# A nanobody against clostridial Mini-ribonuclease 3

The surface considered here is a mostly helical face of Mini-ribonuclease 3 from Clostridia. It mixes aliphatic and aromatic side chains with asparagines and charged residues, many of them acidic.

Target sequence: MQKEEPVFAHLSKEEVDLLSPLVWAYIGDVVYELWVRLNVVSSQQSQVGKLHQESVKHVRAQAQASLLTDLEVFLTEEEKEIVRRGRNARPGSIPKNASVMTYRYSTAFESLIGYLFLTEQYYRLNEILDLADKILFAKS

Starting nanobody (VHH): QVQLQESGGGLVQPGGSLRLSCAASGSIRVIISMGWYRQPPGKQREWVATINLLGIITYADSVKGRFAISRDNAKNTVYLQMNDLKPEDTAVYYCNALKLFLRSWGQGTQVTVSS

Predicted starting complex, target first:
């Protein structure tokens, strides 16, 4: 039987709060990508896989920015603050061919995902991802 | 949030058969695995069988050859066919679904195997 015990080193909420929002986004990038890839694999369809096989970073960033805009109405006040801090964080460089606003909103979305993961809010993380899935399905 | 509803439990004689069902509803996309666990009287919950998103099936040694897990993706339902039932199989059977970092459990269904 699989236990619910986390396998990663535990960071307190206070310790996570002290991290840069760019660190939250760094983790969130991987967590979201894992979810995307699990979606592709679970569909068992090459057609869905082709739709998710866009390798260009800015296209993914555009999708994330659009999702964030639609998700904001569903966020708690704390989550809105996490998004705001992620949106206002300034990295050393911006990916080639990305607009500044698209990048800022993409980073804010990834910061939210990363923050929820790092604070072990897995129930809420799955709620946000399920909403994102519904939003994407409705637009397709 | 995945909601899981088990059914199909009951009282059966040794050597008999039962088929358990677990219907998943709610946010059912990207379920990594579904499976069955059981809790015998006075004992800890133990794993029985799992089917993952690739269709790979695994069984606990104590049920191999007697139990068969299957999935109907159209109905979002997982089944556990239990054959050659023994008194040791008496337990509350729980359905389980794994999503990203989160497990969901059903309410359980009682299976009693007695002479």

Numbering runs sequentially along each chain and follows no antibody scheme. All structures and binding effects here are computed, and none has been measured. Each mutant is built on and compared with the template, meaning the best design so far. Mutations are always in the binder. The first template is the starting nanobody, which has no reliable predicted position on the target.

## 1. L98I/K99T/F101K

Adding L98I/K99T/F101K to the binder should make binding weaker. In CDR3, these mutations reshape an aliphatic side chain, remove an aromatic ring and shift a positive charge along the loop. Neither mutant nor template docks convincingly, so contacts cannot explain the loss.

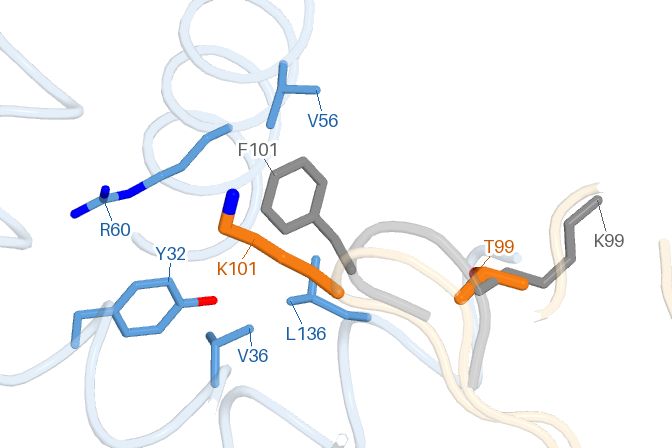
F101K and K99T near target Y32, V36, V56 and R60, with the old binder overlaid on the new pose (old side chains gray, new ones orange, target residues blue). Dashes in these pictures mark polar contacts in a single prediction; the text follows the consensus of the predictions, so the two can differ.

## 2. S27V/I32W/L100E

With the template as the baseline, S27V/I32W/L100E lowers predicted affinity for the target. CDR1 gains hydrophobic bulk, while CDR3 trades a leucine for an acid. The binder's placement remains uncertain, leaving the cause open.

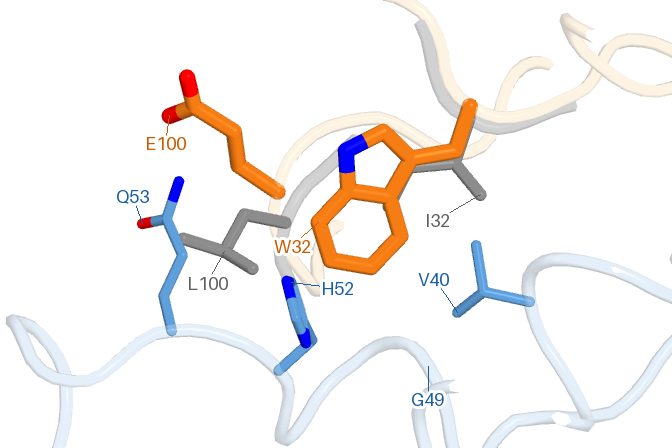
L100E and I32W near target V40, G49, H52 and Q53, with the old binder overlaid on the new pose.

## 3. K99F/L100H/R103Y

Predicted binding after K99F/L100H/R103Y: reduced, tentatively. CDR3 loses both of its basic residues to aromatics, and its leucine at 100 becomes a more polar histidine. There are no dependable contacts to compare.

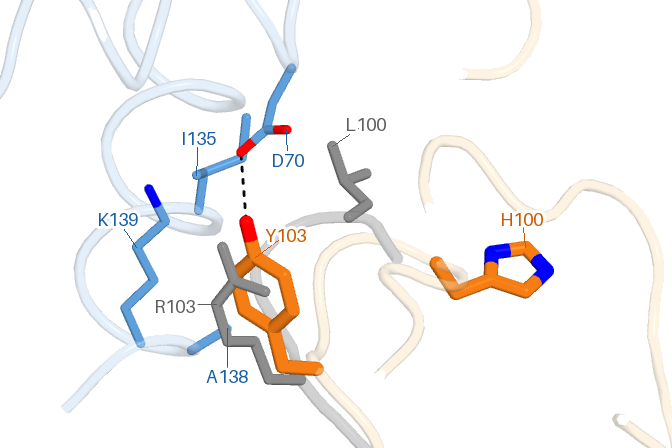
L100H and R103Y near target D70, I135, A138 and K139, with the old binder overlaid on the new pose.

## 4. R29Q/L54K/K99F

Adding R29Q/L54K/K99F should weaken binding. Positive charge leaves CDR1 and CDR3 and appears in CDR2, again without a settled binding position. K99F is shared with mutant 3, but neither tests it alone.

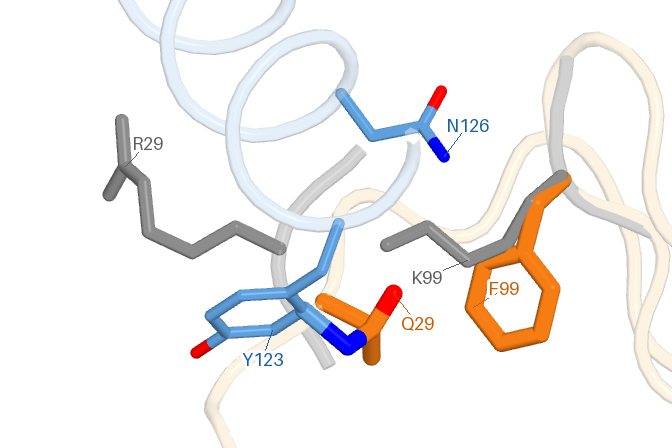
R29Q and K99F near target Y123 and N126, with the old binder overlaid on the new pose.

## 5. S27Q/I32Y

Relative to the template, S27Q/I32Y keeps predicted affinity at about baseline. A longer polar side chain and an aromatic ring in CDR1 do not resolve where the binder sits. The template stays as it is.

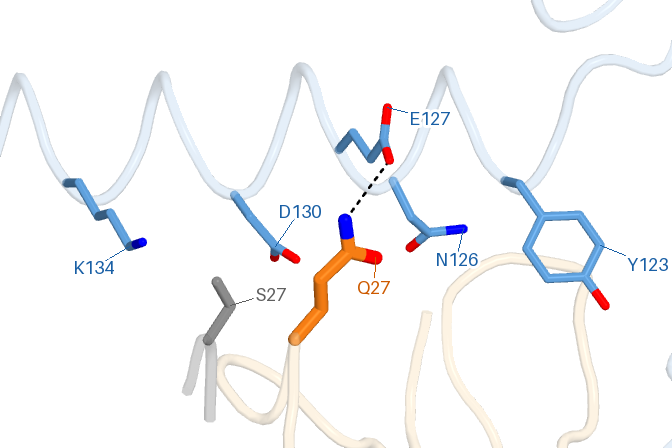
S27Q near target Y123, N126, E127, D130 and K134.

## 6. L98V/L100T

Predicted binding after L98V/L100T: tentatively reduced. Both CDR3 leucines become shorter, beta-branched residues. This leaves less hydrophobic surface to bury, though without a trustworthy complex that explanation is only a guess.

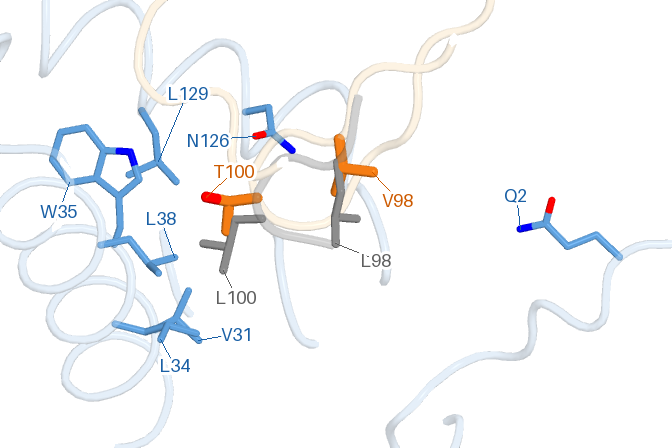
L100T and L98V near target Q2, V31, L34, W35, L38, N126 and L129.

## 7. S27T/R29S

Adding S27T/R29S should leave binding about the same. CDR1 keeps a hydroxyl at 27 and loses its charge at 29, and docking is still unresolved. The starting nanobody remains the template.

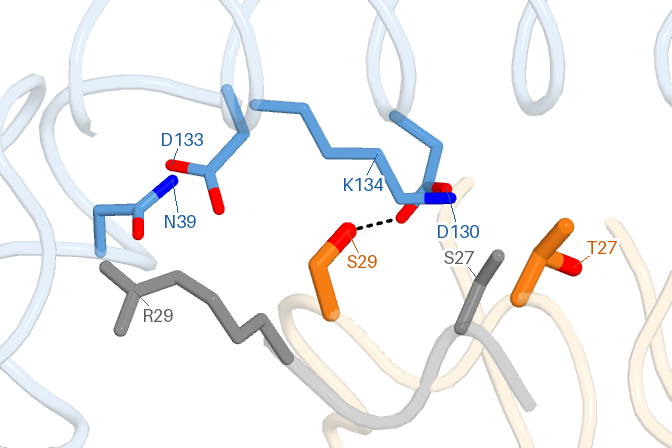
R29S and S27T near target N39, D130, D133 and K134.

## 8. R29K/L100F

Against the template, R29K/L100F greatly raises predicted affinity. The binder now takes up a well-defined position. F100 in CDR3 nestles against target V31, L34, W35, L38, L125 and L129, while K29 in CDR1 lies against target D133 and forms a salt bridge with it.

A broad, nonpolar ring plausibly fills this hydrophobic patch better than leucine, or the glutamate, histidine and threonine tried earlier. The two mutations arrive together, however, so neither can take sole credit. Both enter the template.

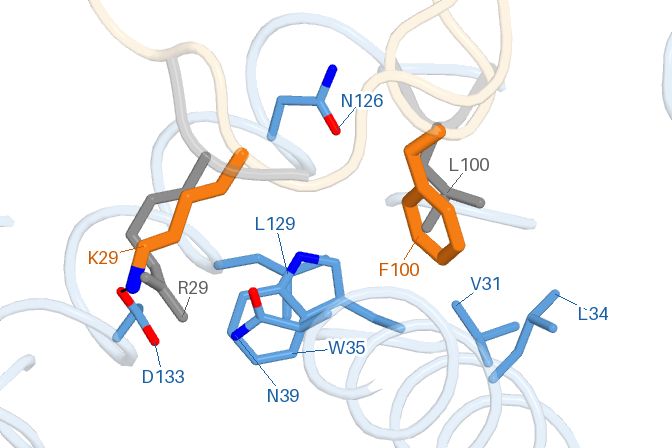
L100F and R29K near target V31, L34, W35, N39, N126, L129 and D133.

## 9. L54V/K99Y/F100H

Predicted binding after L54V/K99Y/F100H: sharply reduced. The defined binding position is lost. In the template, K99 forms a salt bridge with target D130 and rests against target N126, to which its backbone donates or accepts a hydrogen bond. Tyrosine cannot supply the charge, and histidine offers the hydrophobic patch a smaller, more polar ring than F100. Either change could be responsible. L54 in CDR2 has no persistent contact to lose.

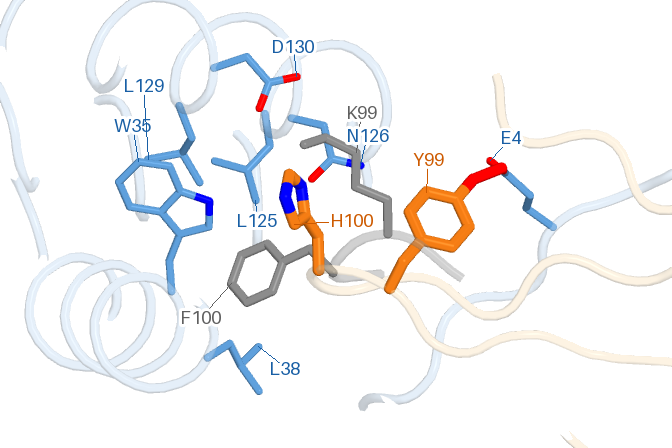
F100H and K99Y near target E4, W35, L38, L125, N126, L129 and D130.

## 10. S27E/I28T/I32V

Adding S27E/I28T/I32V should make binding tighter. All three lie in CDR1. S27 hydrogen-bonds to target D130, whereas E27 forms a salt bridge with target K134 while lying against the like-charged D130. Position 28 makes no lasting contact in either form, and V32 meets target L38 just as I32 does.

The new ion pair may outweigh the repulsion and the lost hydrogen bond, although S27E is not tested alone. This mutant becomes the template.

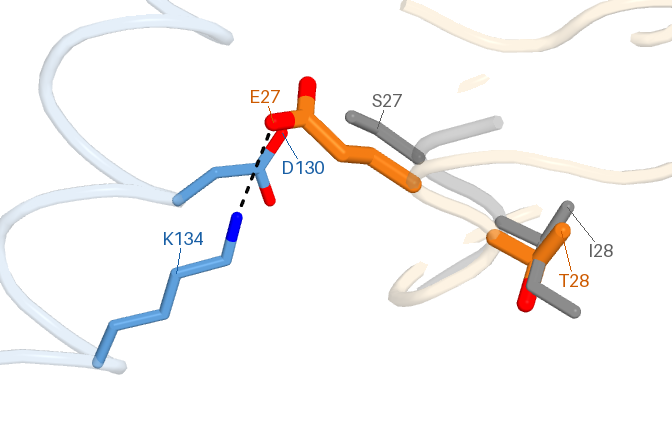
S27E and I28T near target D130 and K134.

## 11. T50D/L53M/L102N

With the template as the baseline, T50D/L53M/L102N leaves predicted affinity roughly level. In CDR2, D50 forms a salt bridge with target K3, where T50 has no regular partner, and framework W47 also comes up against K3. L53 only grazes target L38 and V41, while M53 settles against both and target S42. In CDR3, N102 keeps the leucine's contacts with target Y122 and Y123.

Binder V32 loses touch with target L38, which may offset the gains. The template is unchanged.

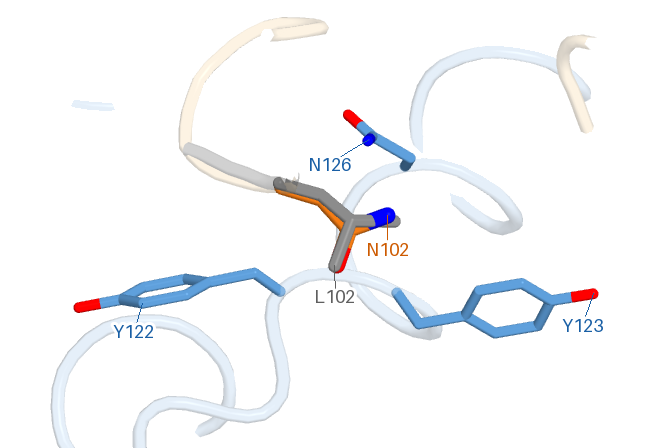
L102N near target Y122, Y123 and N126.

## 12. F100H/F101W/L102F

Predicted binding after F100H/F101W/L102F: greatly reduced. The binder no longer docks reliably. These mutations alter a continuous hydrophobic stretch of CDR3, in which F100 covers the patch around target W35, F101 meets target L34, F117 and Y122, and L102 meets target Y122 and Y123. F100H recurs from mutant 9, making it a suspect, but the larger side chains at 101 and 102 could also crowd the interface.

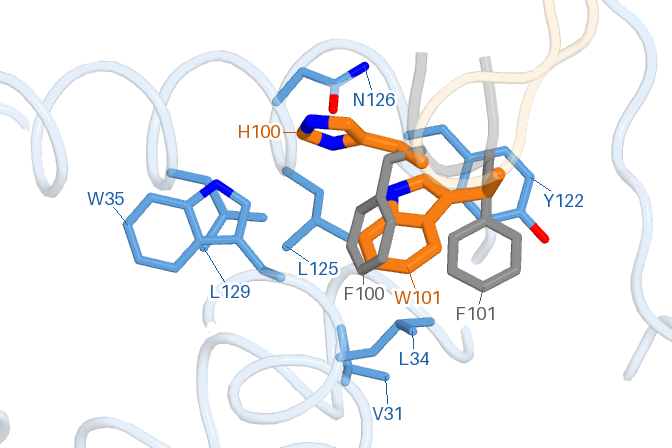
F100H and F101W near target V31, L34, W35, Y122, L125, N126 and L129.

## 13. L54R/F100Y/F101L

Adding L54R/F100Y/F101L should make binding weaker. Y100 keeps most of the phenylalanine's contacts and hydrogen-bonds to the backbone of target V31, but loses target L125. L101 still meets target F117 and Y122 but no longer reaches L34. R54 gives up the leucine's light touch on target V41, and binder V32 parts from target L38. The added hydrogen bond apparently does not make up for the thinner hydrophobic packing.

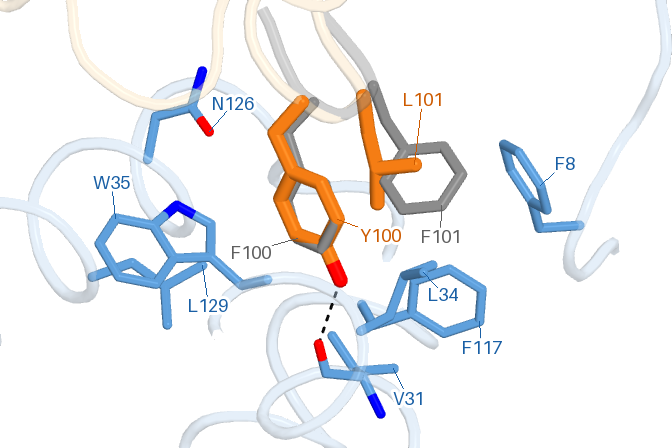
F100Y and F101L near target F8, V31, L34, W35, F117, N126 and L129.

## 14. T50D/N52D/L102N

Relative to the template, T50D/N52D/L102N raises predicted affinity. D50 just brushes target K3, position 52 in CDR2 has no consistent partner before or after, and N102 takes over the leucine's contacts with target Y122 and Y123. These small differences do not explain the gain.

Compared with mutant 11, this design adds N52D and keeps L53, preserving the contact between binder V32 and target L38. Either difference could matter. All three mutations join the template.

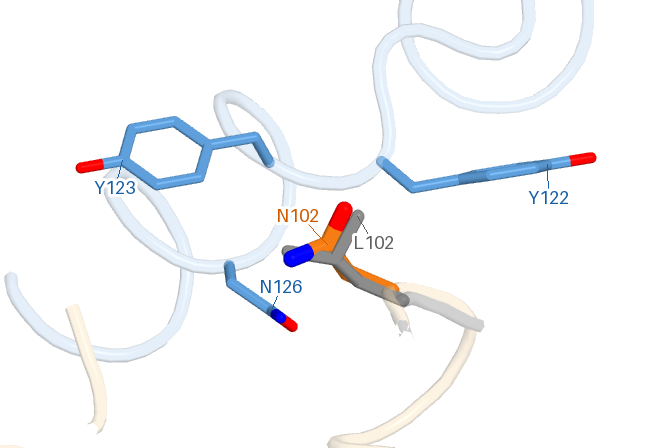
L102N near target Y122, Y123 and N126.

## 15. K29R/K99R/F100Y

Predicted binding after K29R/K99R/F100Y: much reduced. The arginines keep the salt bridges to target D133 and D130, and the backbone hydrogen bond to target N126 survives. However, R29 loses the lysine's close packing with D133, and R99 loses that with N126.

Y100 leaves most of the hydrophobic patch. It hydrogen-bonds to target W35 and N39 and lies against both and N126, while binder F101 picks up target V31 and L125. In CDR1, V30 loses target W35 and gains S42, and E27 loses its bridge to target K134. Seemingly conservative swaps thus appear to shift the whole interface, and the new hydrogen bonds do not compensate.

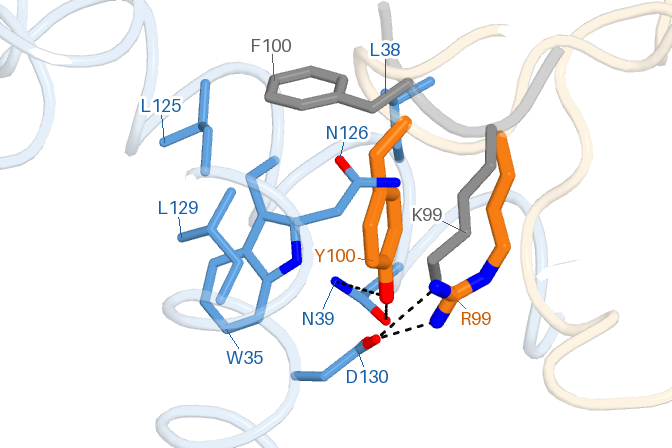
F100Y and K99R near target W35, L38, N39, L125, N126, L129 and D130.

## 16. D50G/L53P/F101Y

Adding D50G/L53P/F101Y should make binding far weaker. The complex loses its defined arrangement. D50 and L53 touch the target only lightly, but glycine and proline could change the shape of CDR2. Y101 adds a hydroxyl where F101 sits among target L34, F117 and Y122, which may be costly to bury. These effects cannot be separated.

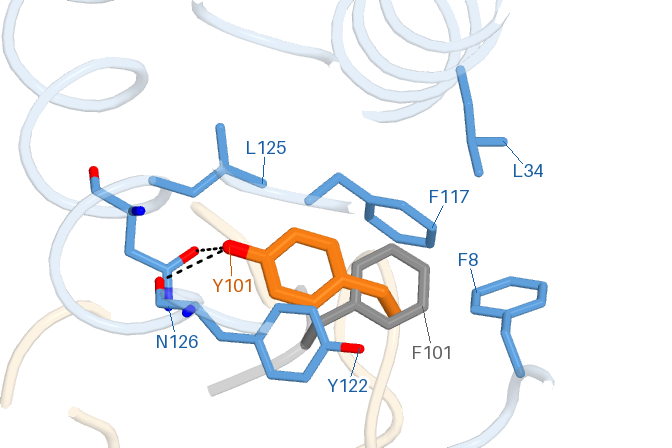
F101Y near target F8, L34, F117, Y122, L125 and N126.

## 17. E27H/V30Y/N102V

Against the template, E27H/V30Y/N102V steeply lowers predicted affinity. No dependable binding position remains. H27 removes the charge that pairs with target K134, and Y30 puts a large ring where valine fits against target W35, L38 and N39. V102 replaces the asparagine beside target Y122 and Y123, although leucine is tolerated there. Lost charge pairing and crowding in CDR1 are plausible causes.

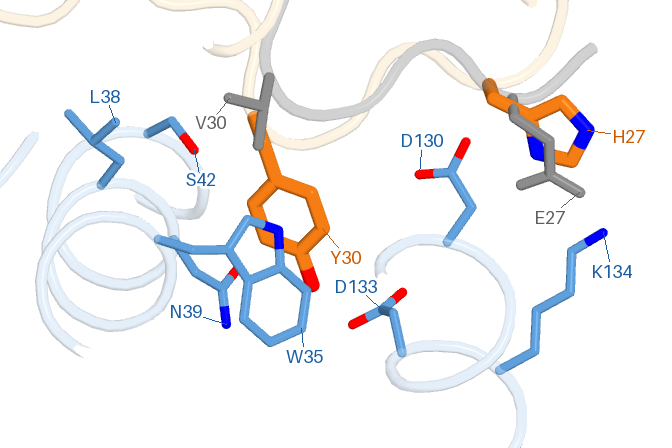
V30Y and E27H near target W35, L38, N39, S42, D130, D133 and K134.

## The resulting design

The best design is mutant 14, which carries S27E/I28T/R29K/I32V/T50D/N52D/L100F/L102N. It is predicted to bind far better than the starting nanobody, with a confidently modelled interface.

Final sequence: QVQLQESGGGLVQPGGSLRLSCAASGETKVIVSMGWYRQPPGKQREWVADIDLLGIITYADSVKGRFAISRDNAKNTVYLQMNDLKPEDTAVYYCNALKFFNRSWGQGTQVTVSS

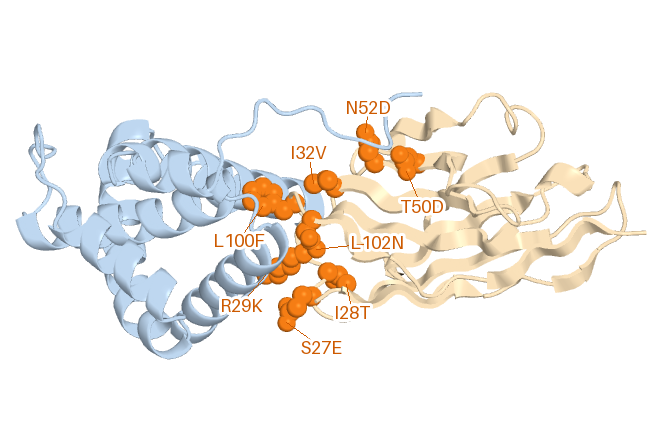
The whole final complex, with the target pale blue, the binder pale orange and side chains that differ from the start shown as orange spheres.

## What this target wants from a binder

The predictions favor a hydrophobic core supplied by CDR3. Binder F100 covers target V31, L34, W35, L38, L125 and L129, and F101 extends the coverage to F117 and Y122. Small hydrophobic V30 and V32 in CDR1 flank this core at target L38. Position 102, beside target Y122 and Y123, accepts leucine or asparagine.

Around the core, the models favor complementary charges: binder K99 with target D130, K29 with D133, and E27 with K134. The framework contributes too, with binder Q1 resting on target Y123 and hydrogen-bonding to E127, and W47 resting on K3. CDR2 makes little direct contact.

The predictions argue against polar or hydroxyl-bearing residues at 100, replacing F101 or K99, a bulky residue at 30, and treating arginine as interchangeable with lysine. Each warning comes from mutations made in combination, so it is provisional. Overall, the models favor keeping the core closely packed over adding hydrogen bonds at its expense.